# Side-chain swaps in a minibinder against an anti-sigma factor antagonist

The target was an anti-sigma factor antagonist from Oscillospiraceae.

Target sequence: MEIEATSADRNLLLEMKGELDHHGARNALRELELSIDAALPKKLVLDLAGVTFMDSSGIALILRAQQRMQLLDGSLLVRNVPQQARRVLDAAGIGRLVTIR

Starting binder: SREEAERIARGIFRALDRVIELAEEGDVDGIRRIVERFLDEFDLPETIRRRLRRAVDEYADARGGPAEEIVQAFLDLFFRLRKDSPDLWDLLD

In silico complex, binder last:
């Protein structure tokens, strides 16, 4: 799992590539929390275009990101969700808690 | 203990993966069995037990759909454990 972080004007974009299984989500979580702490963004975008697989570990990552953004009184957007990850997020009802486009 | 937190955390993700699969299939009874098995395996506080059972009851009353409340209940438990053991996710491998 690789993450490209772009930060400007209180906007943080995290472009994710690889698998969001236990290993990938663990590494992504560390980088996500560090990036949020460093940028203190008003808007966080998680771009999942490069995600090739997701299980419940990926859901945990997304909910943690949401929790962090709520503490900052900011917003989270999840975008470009691939088909397999979309099925996982839909089954877990994440779209009711997190904005997904 | 830290070893018990690890066992619970592994159980959470195993249960969640099964709940997600069963939710895709609309298998309400299967989801209840997964949650009850998880609760039988671990000695958890009554507040957590009641929350998980309530989430399953509400899911069953809704005749399925997204398993949002069950997923939230499991993940809130995980994040609570992680507060006491910050490296917990690293130990699951």
């Amino acid at each position: 799992m690789e993450i490209e972080a772009t930060s400007a004007d209180r906007n943080l974009l995290l472009e994710m590539k690889g698998e969001l299984d236990h290993h990938g989500a663990r590494n992504a979580l560390r980088e996500l929390e560090l990036s949020i702490d460093a940028a203190l963004p008003k808007k966080l975008v998680l771009d999942l275009a490069g995600v090739t697989f997701m299980d419940s570990s990926g859901i945990a990552l997304i909910l943690r990101a949401q929790q962090r953004m709520q503490l900052l009184d900011g917003s989270l957007l999840v975008r470009n969700v691939p088909q397999q990850a979309r099925r996982v997020l839909d089954a877990a009802g994440i779209g009711r808690l997190v904005t997904i486009r | 203990s830290r070893e018990e937190a690890e066992r619970i955390a592994r159980g959470i993700f195993r249960a969640l993966d099964r709940v997600i699969e069963l939710a895709e299939e609309g298998d309400v009874d299967g989801i209840r069995r997964i949650v009850e098995r998880f609760l039988d395996e671990f000695d958890l506080p009554e507040t957590i037990r009641r929350r998980l059972r309530r989430a399953v009851d509400e899911y069953a009353d809704a005749r399925g759909g997204p398993a949002e409340e069950i997923v939230q209940a499991f993940l809130d438990l995980f994040f609570r454990l992680r507060k006491d053991s910050p490296d917990l996710w690293d130990l699951l491998d």

Every structure and effect on binding described here was computed, not measured in an experiment.

## Binder helices 1 and 4

The first trial applied p.Phe13Tyr/p.Glu68Tyr/p.Asp90Arg to the binder. Phe13 lay against target Ser56, Ser57 and Ala60, while Glu68 and Asp90 formed salt bridges with target Arg96 and Arg30, respectively. Predicted affinity decreased. Tyr13 kept the same neighbours, but both bridges vanished, along with a backbone hydrogen bond to target Ala92. Losing the acids and placing Arg90 near a like charge probably contributed.

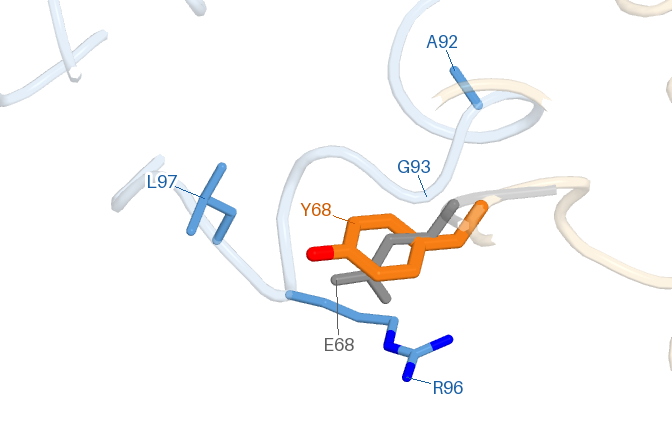
The p.Glu68Tyr swap beside target Ala92, Gly93, Arg96 and Leu97, with the old side chain gray, the new one orange and target residues blue. Here and below, any dashes link polar atoms that lie close in one sampled model; some don't hold up in repeat predictions, and the text doesn't count them.

Trial 2 tested p.Asp17Asn/p.Glu24Ala/p.Gln72Val on the starting design. Asp17 hydrogen-bonded to target Ser56, Glu24 grazed the target around Arg87, and Gln72 touched target Leu97. The variant was expected to be a weaker binder. It docked differently, with Asn17 bonding to the backbone of target Ala91 and Val72 meeting target Ala60, so Asp17 may have helped fix the original orientation.

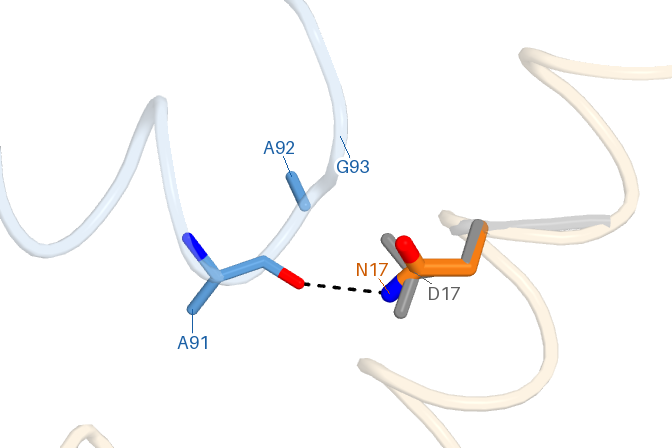
The p.Asp17Asn swap near target Ala91, Ala92 and Gly93, with the old binder laid onto the new pose.

Next came p.Gln72Ile/p.Leu75His. Gln72 adjoined target Leu97, and Leu75 rested on target Ile59, Ala60 and Leu63. Computed binding went down. Both replacements kept those partners, and His75 added a hydrogen bond to the backbone of target Ala60. That bond may not have repaid the cost of putting a polar ring on a hydrophobic patch.

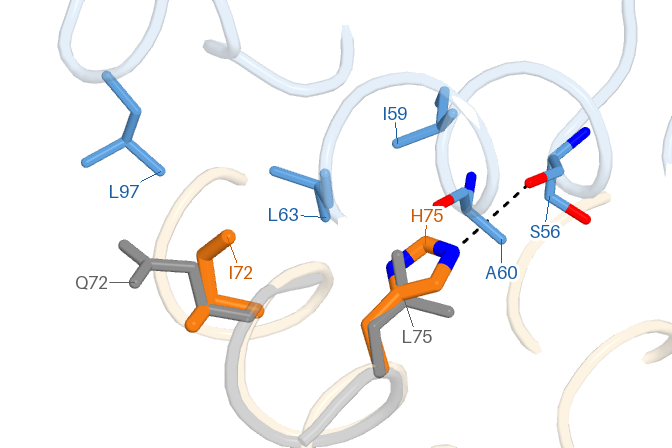
The p.Gln72Ile/p.Leu75His swaps with target Ile59, Ala60, Leu63 and Leu97.

In trial 4, p.Phe13Tyr/p.Gln72Arg altered the ring over target Ser56 and Ser57 and the glutamine beside target Leu97. This design was predicted to bind more weakly. Tyr13 additionally reached target His22, but Arg72 only skimmed target Leu97. Either the added hydroxyl or the looser packing could have been responsible.

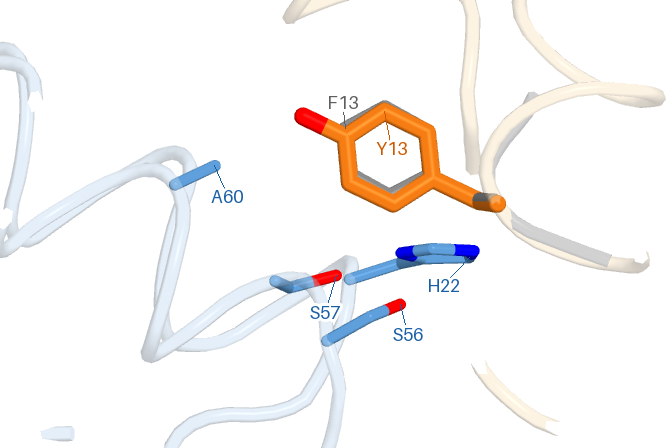
The p.Phe13Tyr swap among target His22, Ser56, Ser57 and Ala60.

Trial 5 combined p.Glu4Arg/p.Ala62Gly/p.Phe79Tyr. Of the old residues, only Phe79 had steady partners: target Ala60, Arg64 and Gln67. Predicted affinity was essentially unchanged, and the swaps were not kept. Tyr79 lost target Gln67 but hydrogen-bonded to the backbone of target Ala60, possibly an even trade.

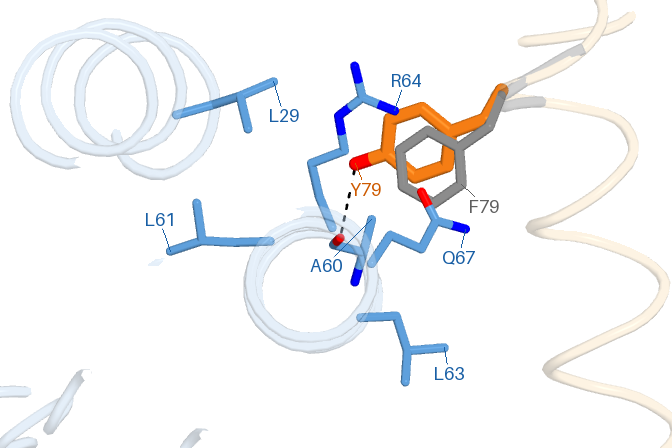
The p.Phe79Tyr swap with target Ala60, Arg64 and Gln67.

## The binder's tail

With p.Phe79Leu/p.Asp93Leu, trial 6 replaced that same ring and the terminal aspartate, which bonded to target His23 and Arg26. Computed binding went down sharply. Leu79 made no lasting contact, and Leu93 moved to target Leu29 and Ser57. Leucine was probably too small to stand in for the ring, and it could not reproduce the tail's polar bonds.

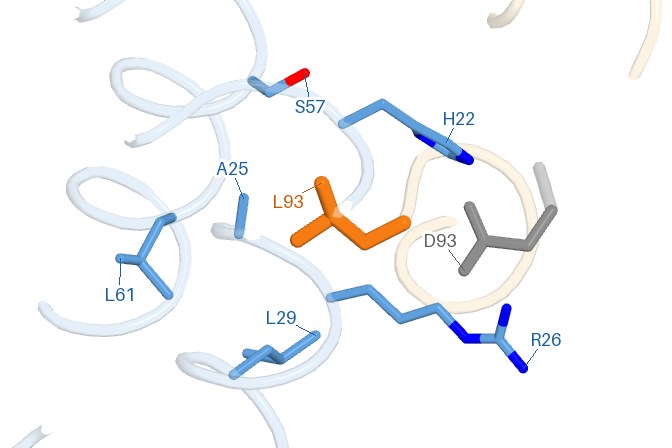
The p.Asp93Leu swap near target Arg26, Leu29 and Ser57, with the old binder laid onto the new pose.

Trial 7, p.Glu24Leu/p.Asp93Tyr, changed the glutamate grazing target Arg87 and the aspartate paired with target Arg26. By the model, it was about as likely to bind, so the starting design stayed. Leu24 settled against target Arg87 and Ala91, while Tyr93 hydrogen-bonded to target His22 and Ser57, perhaps offsetting the lost salt bridge.

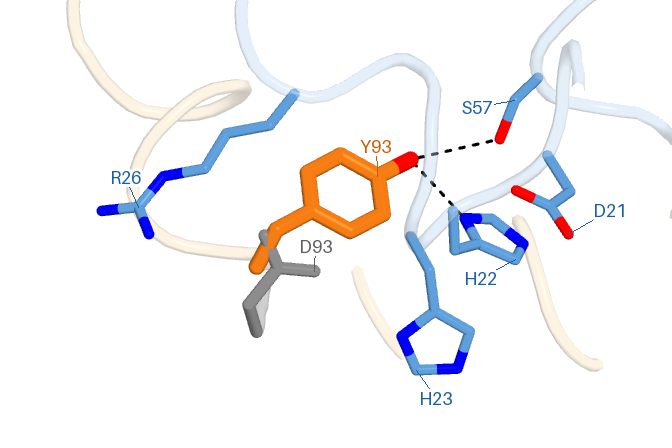
The p.Asp93Tyr swap with target His22, His23, Arg26 and Ser57.

## The loop before binder helix 4

Trial 8 introduced p.Ala67Pro/p.Gln72Lys. Ala67 shared a backbone hydrogen bond with target Ala91, and Gln72 leaned on target Leu97. Predicted affinity increased, making this the best design so far, and both swaps were carried forward. Pro67 gave up the bond but nestled against target Ala92, Lys72 retained target Leu97, and binder Ile20 and Glu24 gained contacts. Proline restricts the backbone and may have steadied the loop, although neither swap was tested alone.

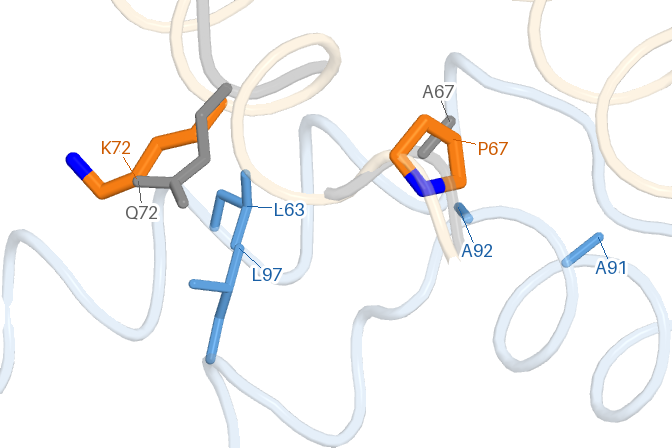
The p.Ala67Pro/p.Gln72Lys swaps with target Leu63, Ala91, Ala92 and Leu97.

On that background came p.Ile20Leu/p.Pro66Lys/p.Lys72His. Ile20 touched target Ser56, Ile59, Val88 and Ala92; Pro66 met target Gly93 and Arg96; Lys72 met target Leu97. The variant was expected to be a much weaker binder. Leu20 lost target Ile59 and Val88, Lys66 reached target Asp90 and Ala91, and binder Glu68 lost its backbone bond. A reshaped side chain and a more flexible loop may have disturbed the fit.

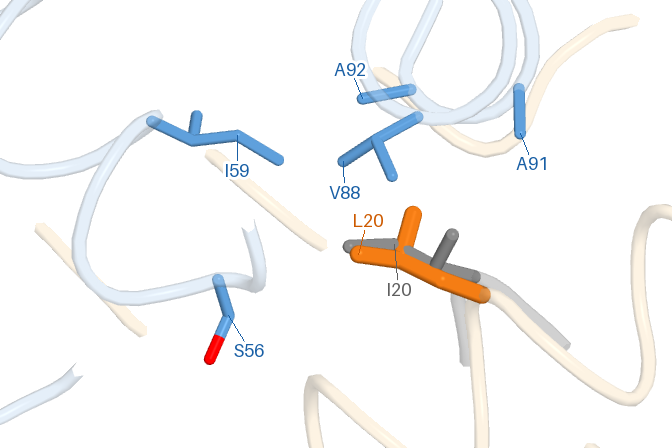
The p.Ile20Leu swap among target Ser56, Ile59, Val88, Ala91 and Ala92.

Trial 10 made p.Pro67Glu/p.Leu92Pro, where Pro67 rested on target Ala92 and Leu92 brushed target His22. By the model, the result was far less likely to bind. It could not be placed reliably on the target, so no contacts explained the result. Freeing the loop or disrupting binder helix 5 with proline were both plausible causes.

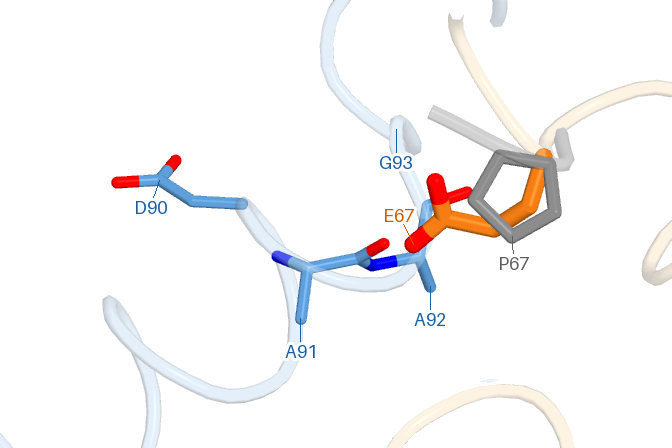
The p.Pro67Glu swap near target Ala91 and Ala92, with the variant laid onto the earlier design's pose.

## Along the target helix from Ser56 to Gln67

In trial 11, p.Phe79Gly/p.Leu92Phe replaced the ring on target Ala60, Arg64 and Gln67 and the leucine near target His22. Predicted affinity decreased steeply. Phe92 engaged target His22, but Gly79 had no steady partner. Glycine probably left a gap and may also have destabilized binder helix 4.

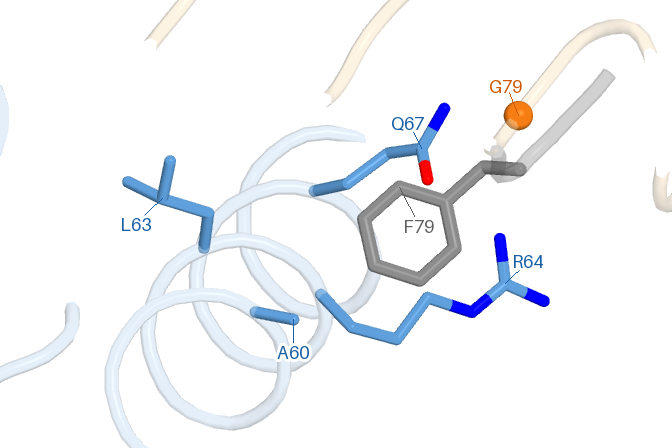
The p.Phe79Gly swap with target Ala60, Leu63, Arg64 and Gln67.

Trial 12 tested p.Glu24Ala/p.Glu69Val/p.Arg82Glu. Glu24 by then formed a salt bridge with target Arg87, and Glu69 skimmed target Leu97. Arg82 touched target Leu29 and paired with target Glu33, but sat near target Arg64. Computed binding went up, and all three swaps joined the best design so far. Glu82 formed a salt bridge with target Arg64, whereas Ala24 and Val69 made little or no contact. Turning repulsion into attraction was a likely reason, though the charge reversal was not isolated.

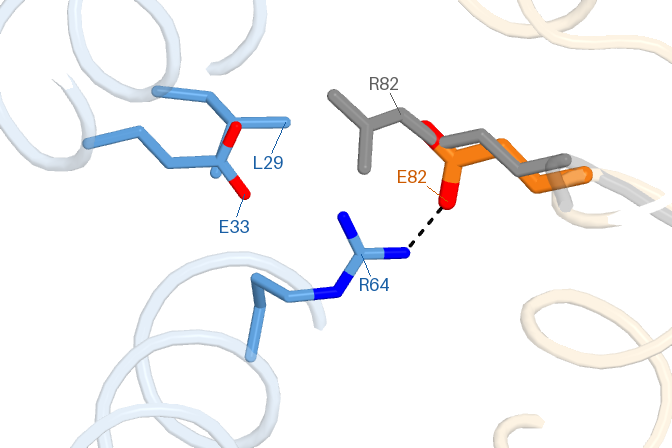
The p.Arg82Glu swap with target Leu29, Glu33 and Arg64.

Next, p.Phe13His/p.Glu82Trp changed the ring on target Ser56, Ser57 and Ala60 and the new partner of target Arg64. The design was predicted to bind much more weakly. His13 made only a hydrogen bond to target Ser56, and Trp82 lay against target Leu29 and Arg64. These contacts apparently replaced neither the phenyl ring's packing nor the charge pair.

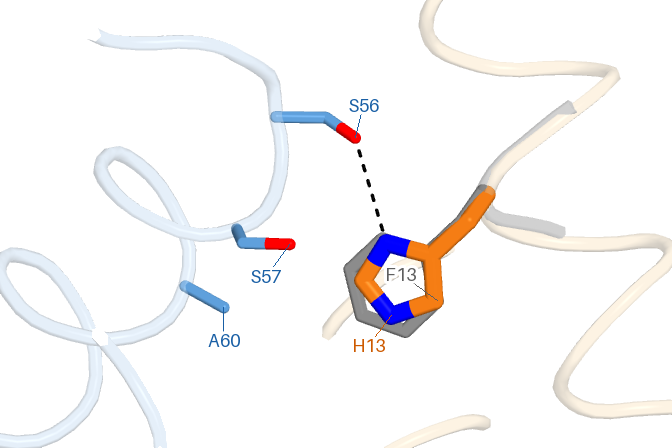
The p.Phe13His swap with target Ser56, Ser57 and Ala60.

## Around target Ala92 and Arg96

Trial 14 was p.Glu68Arg/p.Glu82Ile, at the acids paired with target Arg96 and Arg64, respectively. A large decrease in predicted affinity followed. Arg68 faced the positive charge of target Arg96 and lacked the backbone bond to target Ala92, while Ile82 found no stable partner. Both sites seemed to prefer a negative charge.

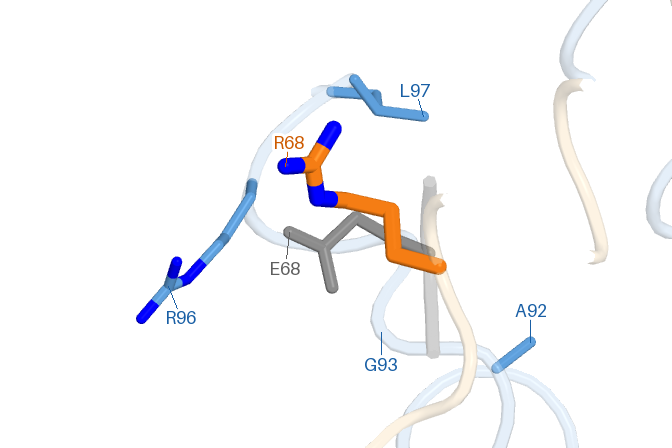
The p.Glu68Arg swap with target Ala92, Gly93, Arg96 and Leu97.

Trial 15 brought p.Phe13Leu/p.Leu16Phe/p.Glu68Asp. Phe13 and Leu16 both touched target Ser56, and Glu68 bonded to target Ala92 and Arg96. Computed binding went down markedly. Asp68 preserved the glutamate's contacts, but Leu13 touched only target His22. Phe16 spread over target Ser56 and Ile59, while binder Asp17 and Ile20 lost contacts with that serine. This pointed to disturbed packing along binder helix 1 more than to the shorter acid.

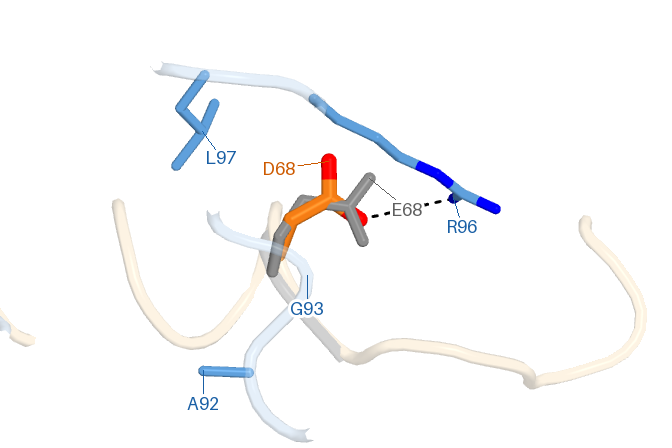
The p.Glu68Asp swap with target Ala92, Gly93, Arg96 and Leu97.

## The hydrophobic centre and its charged rim

In trial 16, p.Leu75Asn/p.Asp90Tyr replaced the leucine on target Ile59, Ala60 and Leu63 and the aspartate then bridging target Arg26 and Arg30. The model made this variant less likely to bind. Asn75 lost target Ile59, and Tyr90 rested on target Arg26 with neither bridge. Poorer hydrophobic coverage and lost charge pairing probably both mattered.

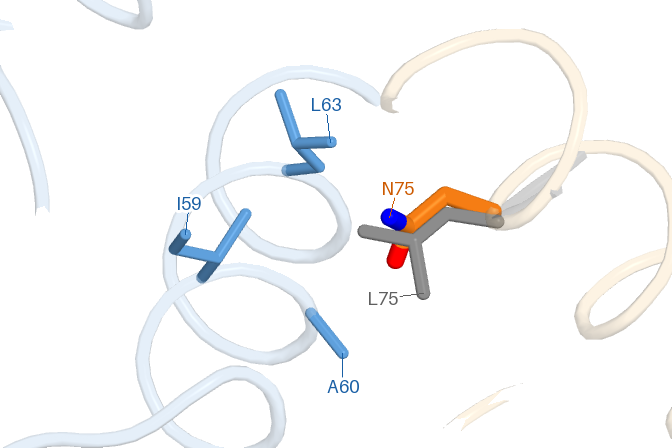
The p.Leu75Asn swap with target Ile59, Ala60 and Leu63.

Trial 17 combined p.Val71Ser/p.Phe79Tyr/p.Trp89Phe. Val71 touched target Ala92, Phe79 lay along the target from Ala60 to Gln67, and Trp89 met target His22, Ala25, Arg26, Leu29 and Ala60. A far weaker binder was expected. The pose shifted: Ser71 bonded to the backbone of target Ala91, Tyr79 kept only target Leu63, and Phe89 slid toward target Leu63 and Arg64. Since Tyr79 had been tolerated earlier, the other swaps were likelier causes.

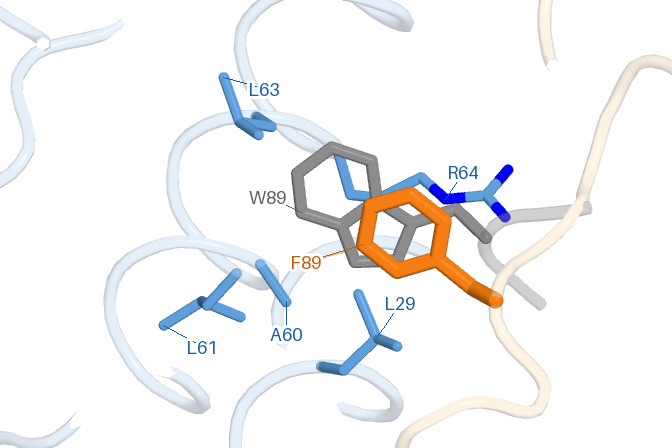
The p.Trp89Phe swap near target Leu29, Ala60, Leu63 and Arg64, with the old binder laid onto the new pose.

Then came p.Glu68Thr/p.Asp76His/p.Asp90Lys. Glu68 paired with target Arg96, Asp76 grazed target Gln67, and Asp90 paired with target Arg26 and Arg30. Predicted affinity decreased. Thr68 hydrogen-bonded to the backbone of target Ala92 and Gly93, His76 had no steady contact, and Lys90 lay against target Arg26. The missing salt bridges again offered a likely explanation.

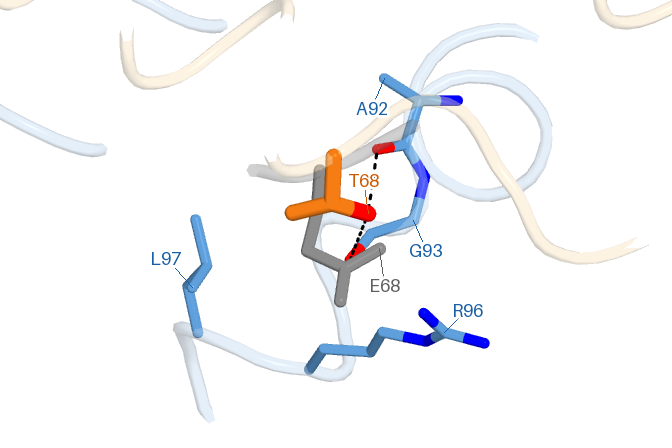
The p.Glu68Thr swap with target Ala92, Gly93, Arg96 and Leu97.

Trial 19 made p.Ile20Val/p.Phe79Leu/p.Glu82Met. Ile20 touched target Ser56, Val88 and Ala92, while Phe79 and Glu82 both engaged target Arg64. The variant was predicted to bind far more weakly. Val20 scarcely reached the target, Leu79 kept only target Arg64, and Met82 turned to target Leu29. Smaller hydrophobic side chains and a lost salt bridge plausibly loosened the interface together.

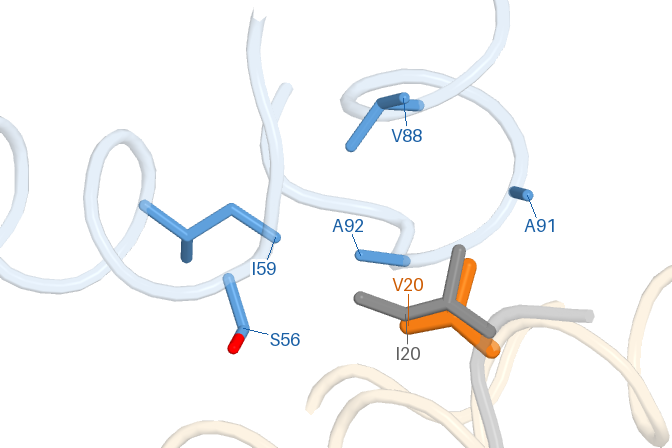
The p.Ile20Val swap among target Ser56, Ile59, Val88, Ala91 and Ala92.

## The whole interface

The best design overall came from trial 12. It carried p.Glu24Ala/p.Ala67Pro/p.Glu69Val/p.Gln72Lys/p.Arg82Glu and was predicted to bind more tightly than the start, with a confidently modelled interface.

Final binder: SREEAERIARGIFRALDRVIELAAEGDVDGIRRIVERFLDEFDLPETIRRRLRRAVDEYADARGGPPEVIVKAFLDLFFRLEKDSPDLWDLLD

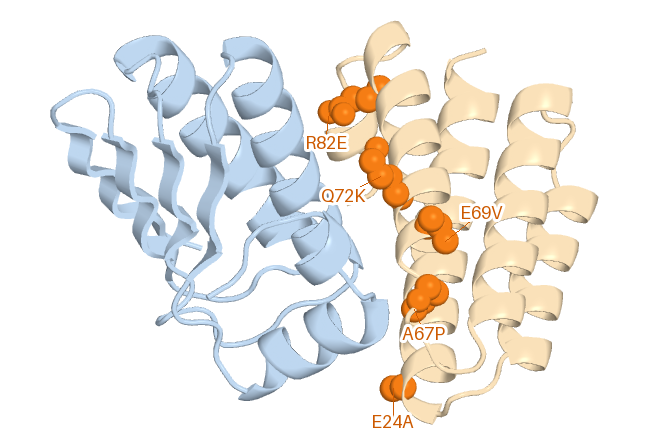
The final complex, with the target pale blue, the binder pale orange and side chains that differ from the start as orange spheres.

Because swaps always came in groups, preferences at single positions remained inferences. The predictions favored a hydrophobic centre on the binder: Phe13 over target Ser56 and Ser57, Ile20 beside target Val88, Leu75 on target Ile59 and Leu63, an aromatic ring at 79 against target Arg64, and the large Trp89 by target Ala25 and Leu29. They also favored prolines at binder positions 66 and 67 near target Ala92 and Gly93, with binder Lys72 alongside target Leu97.

Around that centre, the predictions favored acids on the binder: Asp17 hydrogen-bonding to target Ser56, Glu68 facing target Arg96, Glu82 facing target Arg64, and Asp90 facing target Arg26 and Arg30. Binder position 93 appeared to accept aspartate or tyrosine, both able to form hydrogen bonds. The changes to avoid, by the model, were smaller or polar side chains in the hydrophobic centre, replacement of the loop prolines, and neutral or positive residues in place of the acids at binder positions 68, 82 and 90.